Designing an antibody Fv against a Pseudomonas tautomerase-like protein

The target is a tautomerase-like protein from Pseudomonas: MPTINIRSGFLGISEKKKIALKVARELKGHGLDPAHCMVIFSALDEDSVFSAGLSMPINHGDSKKSRVFFIRASIAASRDQFFRKDFATQLFNFFNAQFADVFFYLQYEDVFPESVFYSTGEALNNAAIKG

The starting Fv, with heavy and light chains each numbered sequentially: VH: EVQLQQSGPGLVKPSQTLSLTCAISGDSNAISKHIWNWIRQSPSRGLEWLGRTDSRVGLDNDYAVSVKSRITINPDTSKNQFSLQLNSVTPEDTAVYYCARSGEPANPWSGHVFLDVWGQGTMVTVSS VL: QAVVTQPASVSGSPGQSITISCTGTSSDISGYNKVSWYQQHPGKAPKLIIYETSNRASGISYRFSGSKSGNTASLTISGLQAEDEANYYCSSFYRKLSFGGGTKVTVL

A model of the two together, with the target as the first chain:
Amino acid sequence: MPTINIRSGFLGISEKKKIALKVARELKGHGLDPAHCMVIFSALDEDSVFSAGLSMPINHGDSKKSRVFFIRASIAASRDQFFRKDFATQLFNFFNAQFADVFFYLQYEDVFPESVFYSTGEALNNAAIKG
Amino acid sequence: EVQLQQSGPGLVKPSQTLSLTCAISGDSNAISKHIWNWIRQSPSRGLEWLGRTDSRVGLDNDYAVSVKSRITINPDTSKNQFSLQLNSVTPEDTAVYYCARSGEPANPWSGHVFLDVWGQGTMVTVSS
Amino acid sequence: QAVVTQPASVSGSPGQSITISCTGTSSDISGYNKVSWYQQHPGKAPKLIIYETSNRASGISYRFSGSKSGNTASLTISGLQAEDEANYYCSSFYRKLSFGGGTKVTVL
Repeated sequence: MPTINIRSGFLGISEKKKIALKVARELKGHGLDPAHCMVIFSALDEDSVFSAGLSMPINHGDSKKSRVFFIRASIAASRDQFFRKDFATQLFNFFNAQFADVFFYLQYEDVFPESVFYSTGEALNNAAIKG
Repeated sequence: EVQLQQSGPGLVKPSQTLSLTCAISGDSNAISKHIWNWIRQSPSRGLEWLGRTDSRVGLDNDYAVSVKSRITINPDTSKNQFSLQLNSVTPEDTAVYYCARSGEPANPWSGHVFLDVWGQGTMVTVSS
Repeated sequence: QAVVTQPASVSGSPGQSITISCTGTSSDISGYNKVSWYQQHPGKAPKLIIYETSNRASGISYRFSGSKSGNTASLTISGLQAEDEANYYCSSFYRKLSFGGGTKVTVL
């Protein structure tokens, strides 16, 4: 159950939809089920991020579009380096094409399937499957 | 007891459209629950995946690059079937065509990347 | 050109074990559990025997087992029987489903 957490400046609904669709396509391309993948957007206020003691601009002034994308991708610890590099590269290329002067940061958070619990409304499931 | 029953003509003339249908029995409303594939097999190319449709999600169909400009796969939920259209066929499209269902992964970290139920196959010859 | 490679043929005597290899790139094999194996008798549709690298499909004999190491997946048939004489295909997934060229198994 990959979960992609995106913290950014302002995104309109159309931009959120495009980003979510891109993430779903890339995960599907690696053989994952897009129905089990989530993208979560969180907005950052100005003066919420500091680097080198200075406030980092979150949005372009006139366009009010995001200048920053901080991405935490929670994935199974067993995912290999090819997946990690390809997924990050494809997302970077997408953001770089869609937004101007983008700061792009992606970090993987490794999770163990046995530590993941979820429900679709019927029963509580554990993400670990033992054959 | 899910079964896939194929139908369609076995002979198609060059430049025409090949049309095949796959009907599902043993699972009502199966089209909207699963991922549905077309595959073909010939002596020169072996098994070749052509594409799939997934009505569970809001993504476009996936098609093999070799046929992407000529292929359409259409789900039909009301008839519990799905179809293949391949335009502008040539003799190189002569093959046995199979429909197949993608199998359910064993865990939610896996995807639908294998074919667990297959149709009986339809031999299609493209010749004048 | 095939994304994954299999030997053209493998033979064995009844009761022996044989192994069929399926070799690809890191995108095809070494990733998460994407390899599947199909058995095809002459004139029949392929039948799924192994999915997700090592899981047996429903109704498949425990004589069939799957594994992988690095960029090579393997199908092992133990206790070889005459009915095992067929073509065997591996498949993997990256952006598309890709099949190997097939391996003809002959029971001597």

All structures and binding effects here are computed predictions, not measurements.

1. Q: Heavy Leu59 (CDR-H2) rests against target Leu21, Ala24, Lys28 and Pro34, while light Arg95 (CDR-L3) forms salt bridges with target Glu26 and Asp86. What do heavy Leu59→Arg and light Arg95→Glu do? A: They bring a large predicted loss, so the starting design remains the baseline. No reliable pose emerges, but both replacements plausibly put like charges together.

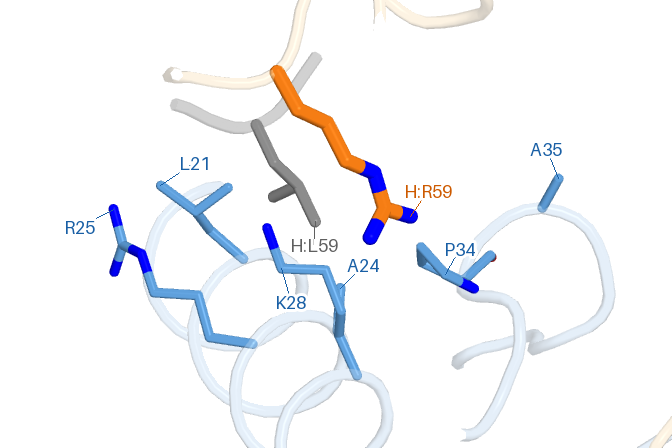
Heavy Leu59→Arg overlaid on the earlier pose near target Ala24, Lys28 and Pro34, with the old side chain gray, the new orange and the target's residues blue. Dashes in these pictures mark polar contacts in a single prediction; only those that persist from model to model count as bonds in the text.

2. Q: Heavy Gly111 (CDR-H3) shares a backbone hydrogen bond with target Gly31. Light Ser27 (CDR-L1) touches target Phe82; in CDR-L3, light Phe93 covers target Gly29 and Gly31, and light Tyr94 meets target His30, Phe82 and Asp86. What about heavy Gly111→Thr with light Ser27→Phe, Phe93→Thr and Tyr94→Leu? A: This is expected to be a much weaker binder. Its placement is uncertain, though losing the aromatic rings may contribute.

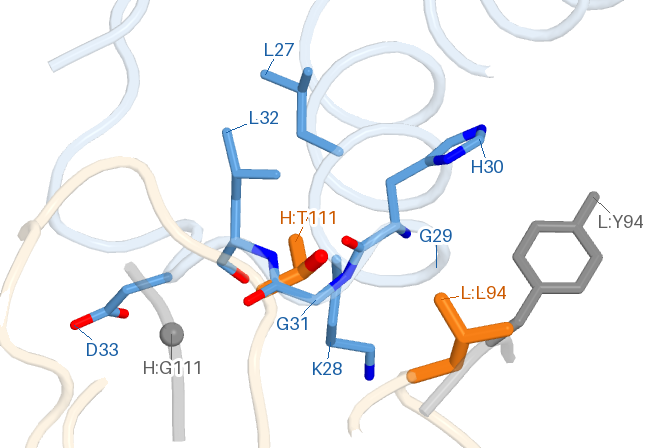
Light Tyr94→Leu and heavy Gly111→Thr overlaid on the earlier pose, near target His30 and Gly31.

3. Q: Light Lys34 (CDR-L1) has no stable target contact. What if light Lys34→Thr joins light Phe93→His and Tyr94→Asn at that same aromatic pair? A: The predicted loss is large, again without a dependable pose. Smaller, more polar side chains probably cover target Gly29 to Gly31 poorly.

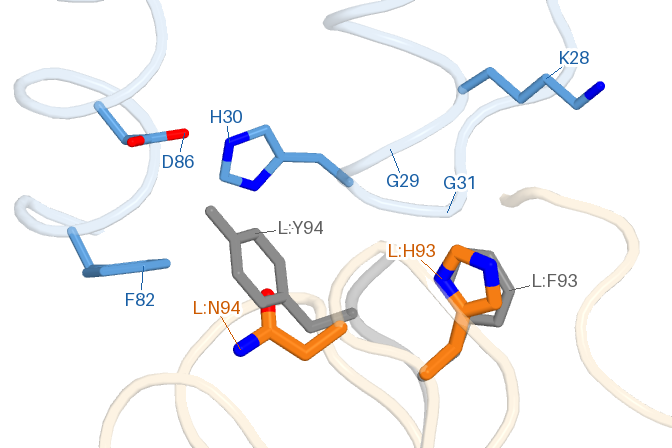
Light Phe93→His and Tyr94→Asn beside target Gly29, His30, Phe82 and Asp86.

4. Q: Heavy Trp109 (CDR-H3) nestles among target Met1, Pro2, Ala76, Val111, Pro113, Val116 and Ala127. How does heavy Trp109→Tyr fare alongside heavy Leu59→Gln, at the patch around target Ala24? A: The pair is expected to reduce affinity. The tyrosine shifts toward target His36 and Tyr118, and the glutamine makes no lasting contact, suggesting lost hydrophobic packing at both sites.

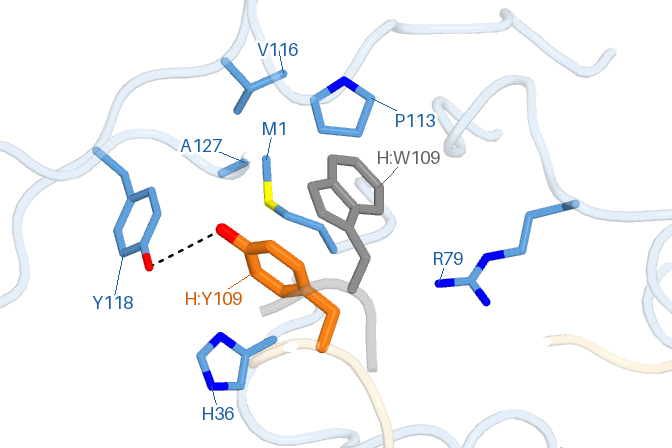
Heavy Trp109→Tyr among target Met1, His36, Pro113 and Tyr118.

5. Q: Heavy Asp60 (CDR-H2) grazes target Lys28, and heavy Pro108 (CDR-H3) lies against target Met1 and Ala127. What follows from heavy Asp60→Glu and Pro108→Ser? A: The result is a predicted gain, and both enter the baseline. The glutamate forms a salt bridge with target Arg25, probably thanks to its longer reach. The serine hydrogen-bonds to the backbone of target Ala127 and, through its own backbone, to target His36. Either replacement could be responsible.

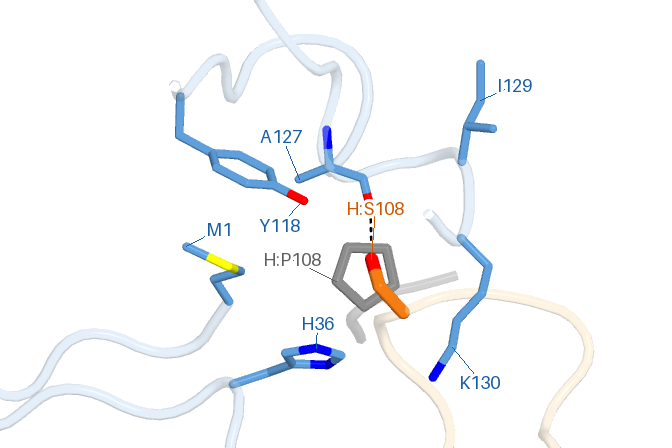
Heavy Pro108→Ser near target Met1, His36 and Ala127.

6. Q: Heavy Arg52 (CDR-H2) brushes target Lys28, heavy Asn107 (CDR-H3) skims target Ala128 and Lys130, and light Tyr32 (CDR-L1) packs and hydrogen-bonds with target Arg79. What of heavy Arg52→Tyr, heavy Asn107→Glu and light Tyr32→Lys? A: They are expected to reduce affinity. Target Lys28 gains a hydrogen bond to the new tyrosine and trades salt-bridge partners, from heavy Asp62 to heavy Asp54. Light Lys32 loses contact with target Arg79, perhaps repelled by its charge.

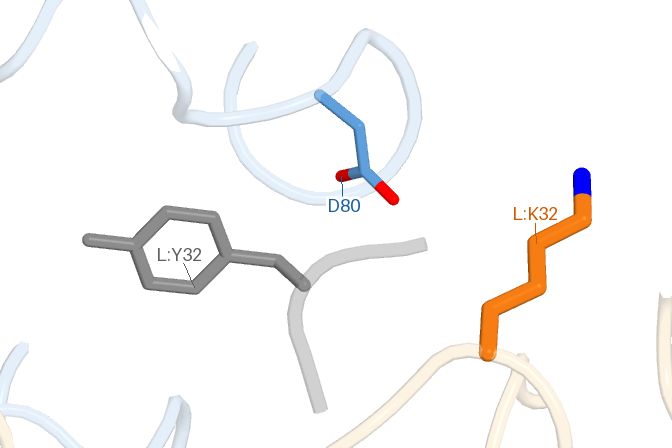
Light Tyr32→Lys near target Asp80, with the old binder overlaid on the new pose.

7. Q: Heavy Ser108 bonds to target His36 and Ala127, and light Phe93 covers target Gly29 and Gly31. What happens with heavy Ser108→Arg and light Phe93→Leu? A: The variant is expected to be a weaker binder. The arginine engages target Met1, His36, Tyr118 and Ala127, but the leucine only grazes the glycines. Losing a flat ring over exposed backbone may outweigh the added contacts.

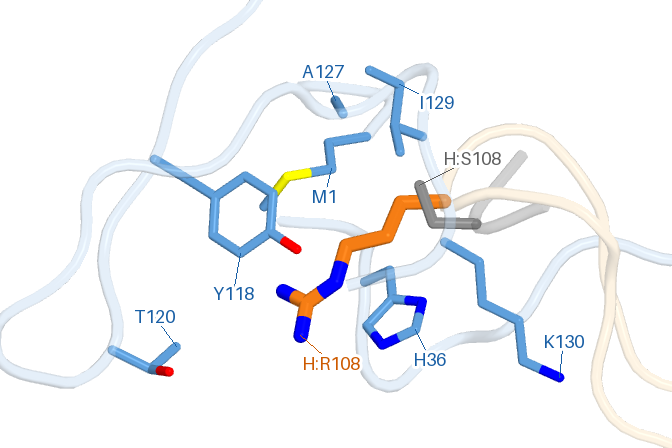
Heavy Ser108→Arg among target Met1, His36, Tyr118 and Ala127.

8. Q: Light Ser26 (CDR-L1) and Lys96 (CDR-L3) lack persistent target contacts, and light Ser30 (CDR-L1) just reaches target Asp80. What do light Ser26→Leu, Ser30→Gly and Lys96→Ser do? A: They are expected to enhance affinity and join the baseline. The leucine brushes target Phe82, while heavy Ser108 loses its backbone bond to target His36. These contacts do little to explain the gain.

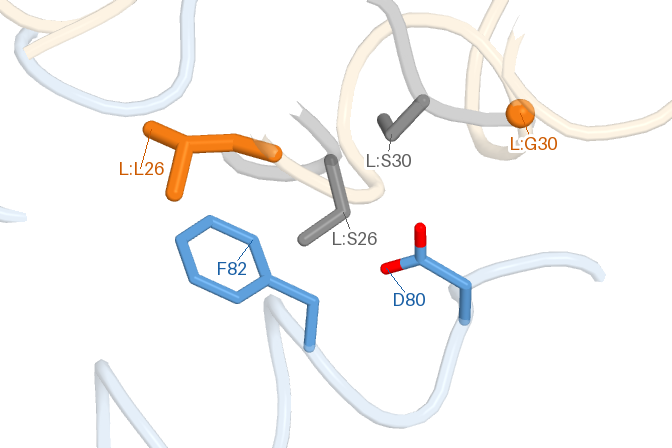
Light Ser26→Leu and Ser30→Gly near target Asp80 and Phe82.

9. Q: Heavy Ser55 (CDR-H2) has no regular target partner, and heavy Asn107 now leans on target Ala128. How do heavy Ser55→Thr and Asn107→Ser fare? A: Predicted affinity is essentially unchanged, and the baseline stays. The serine keeps the same contact, suggesting that the amide is dispensable.

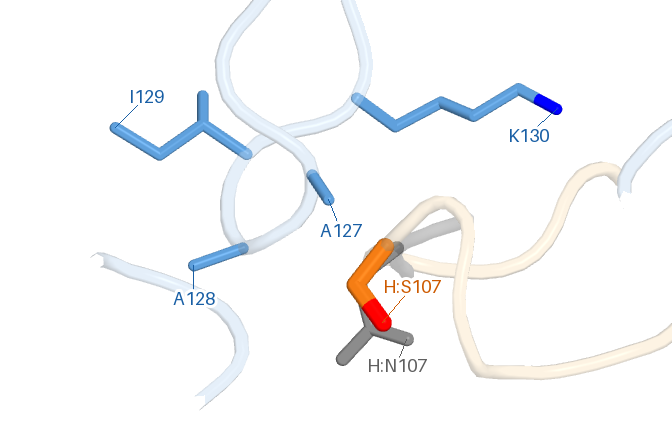
Heavy Asn107→Ser beside target Ala128 and Ile129.

10. Q: Heavy Ser110 (CDR-H3) lightly touches target Gly31 and Asp33, and light Phe93 still covers target Gly29 and Gly31. What about heavy Ser110→Gly with light Phe93→Met? A: A predicted loss follows. Heavy Gly110 keeps the faint contacts, but the methionine only skims the target glycines. Like leucine, it seems a poor substitute for the ring, though extra loop flexibility could also matter.

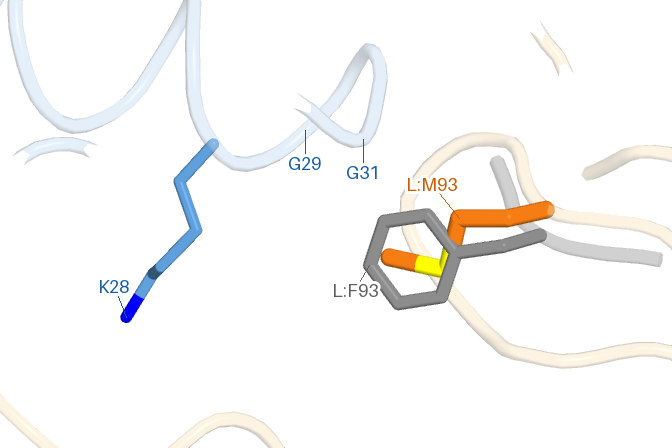
Light Phe93→Met beside target Lys28, Gly29 and Gly31.

11. Q: Light Lys34 now hydrogen-bonds to the backbone of target His30, and heavy Asn107 touches target Ala128. Heavy Ile31 (CDR-H1) and light Asn33 (CDR-L1) make no sustained contact. What comes of heavy Ile31→Leu and Asn107→Asp with light Asn33→Phe and Lys34→Gln? A: The set is expected to reduce affinity. The aspartate retains its contact, whereas the glutamine drops the bond to target His30, one possible cause.

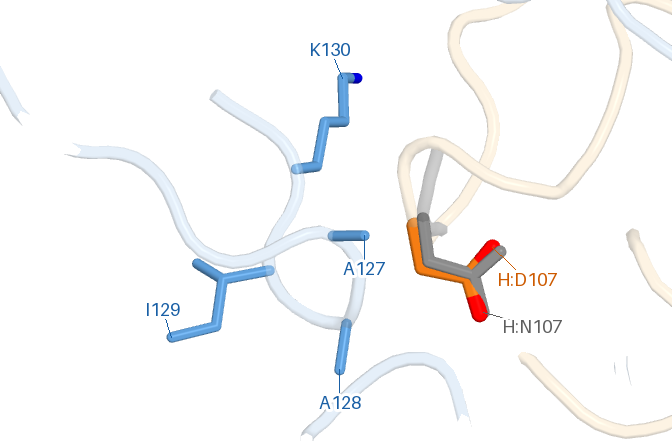
Heavy Asn107→Asp near target Ala128 and Lys130.

12. Q: In CDR-H3, heavy Glu104 grazes target Lys130 and heavy His112 rests on target Asp33. What do heavy Glu104→Asn and His112→Asp bring? A: They give a predicted loss. The asparagine engages target Lys130, but the aspartate leaves target Asp33, and heavy Gly111 and Val113 lose their hold on target Gly31. Repulsion between the aspartates may displace the loop.

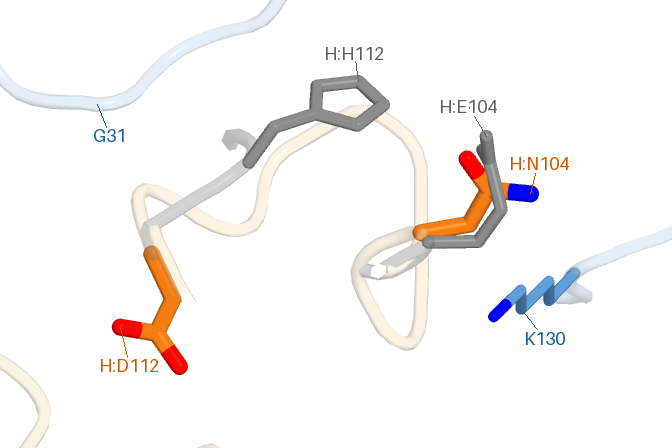
Heavy His112→Asp and Glu104→Asn near target Gly31 and Lys130, with the old binder overlaid on the new pose.

13. Q: Heavy Gly58 (CDR-H2) just reaches target Leu21. What if heavy Gly58→Arg accompanies light Phe93→Asp, over target Gly29 and Gly31? A: This is expected to be a far weaker binder. Both new residues make only glancing contact, and heavy Trp109 loses its backbone bond to target Arg79. Putting an unpaired charge where the ring lay is probably costly.

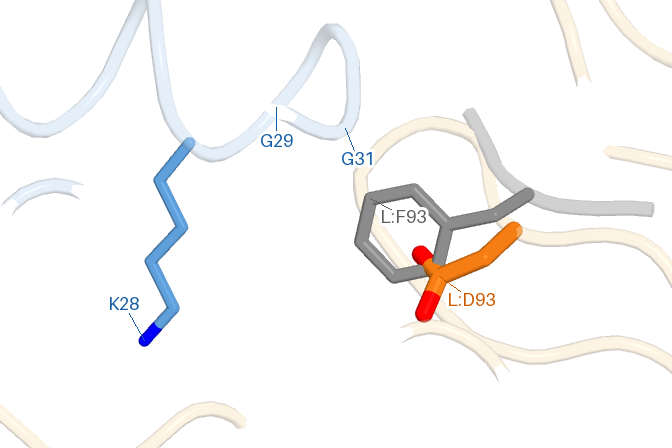
Light Phe93→Asp beside target Lys28, Gly29 and Gly31.

14. Q: Heavy Gly111 bonds to the backbone of target Gly31. In CDR-L1, light Ser27 rests on target Phe82, light Asp28 grazes it, and light Gly31 brushes target Asp80. How does heavy Gly111→Ala fare with light Ser27→Val, Asp28→Leu and Gly31→Asp? A: The combination is expected to reduce affinity sharply. The alanine touches target Gly31 without the hydrogen bond, and the replaced light residues lose their contacts. Even a methyl group may obstruct the close backbone approach, although its effect is not isolated.

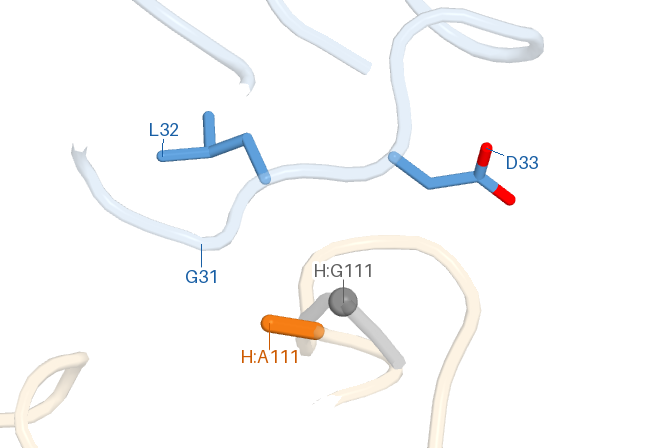
Heavy Gly111→Ala near target Gly31, Leu32 and Asp33.

15. Q: Heavy Ile35 (CDR-H1), heavy Ser55 and light Asn55 (CDR-L2) lack stable target contacts, while heavy Asn107 touches target Ala128. What results from heavy Ile35→Val, Ser55→Thr and Asn107→Ser with light Asn55→Lys? A: They yield a predicted gain and are all kept. Heavy Ser108 adds a hydrogen bond to target His36, as does heavy Trp109 to the backbone of target Pro113. Since the replacements shared with trial 9 were neutral there, heavy Val35 or light Lys55 probably contributes indirectly, alone or in combination.

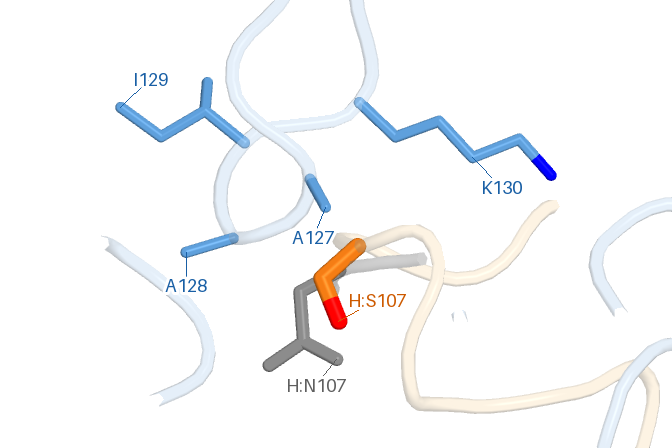
Heavy Asn107→Ser alongside target Ala127, Ala128 and Lys130.

Trial 15 gives the best design, which also carries the replacements from trials 5 and 8 and is expected to be a much stronger binder than the start: VH: EVQLQQSGPGLVKPSQTLSLTCAISGDSNAISKHVWNWIRQSPSRGLEWLGRTDTRVGLENDYAVSVKSRITINPDTSKNQFSLQLNSVTPEDTAVYYCARSGEPASSWSGHVFLDVWGQGTMVTVSS VL: QAVVTQPASVSGSPGQSITISCTGTLSDIGGYNKVSWYQQHPGKAPKLIIYETSKRASGISYRFSGSKSGNTASLTISGLQAEDEANYYCSSFYRSLSFGGGTKVTVL

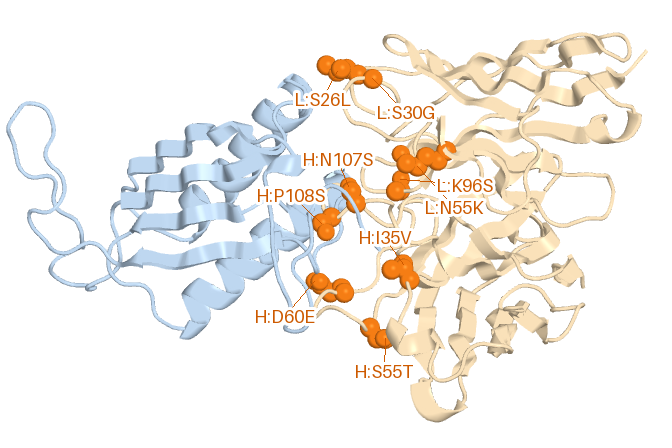
The whole final complex, with the target pale blue, the binder pale orange and side chains that differ from the start as orange spheres.

For this target, the predictions favor hydrophobic anchors: heavy Trp109 in the pocket around target Met1, Pro113 and Val116, and heavy Leu59 against target Ala24 and Pro34. They favor aromatic rings in the light chain, with light Phe93 over target Gly29 and Gly31, light Tyr94 against target His30 and Phe82, and light Tyr32 on target Arg79. Small residues appear to suit close backbone pairing, notably heavy Gly111 and Ser108.

Around these, the confidently modelled final interface matches charges: light Arg95 with target Glu26 and Asp86, heavy Arg56 with target Asp33, and heavy Glu60, Asp62 and Glu104 with target Arg25, Lys28 and Lys130, respectively. The predictions argue against shrinking the aromatic residues, enlarging heavy Gly111, or placing acids at light 93, light 95 or heavy 112. Because every trial combines replacements, each of these preferences remains an inference.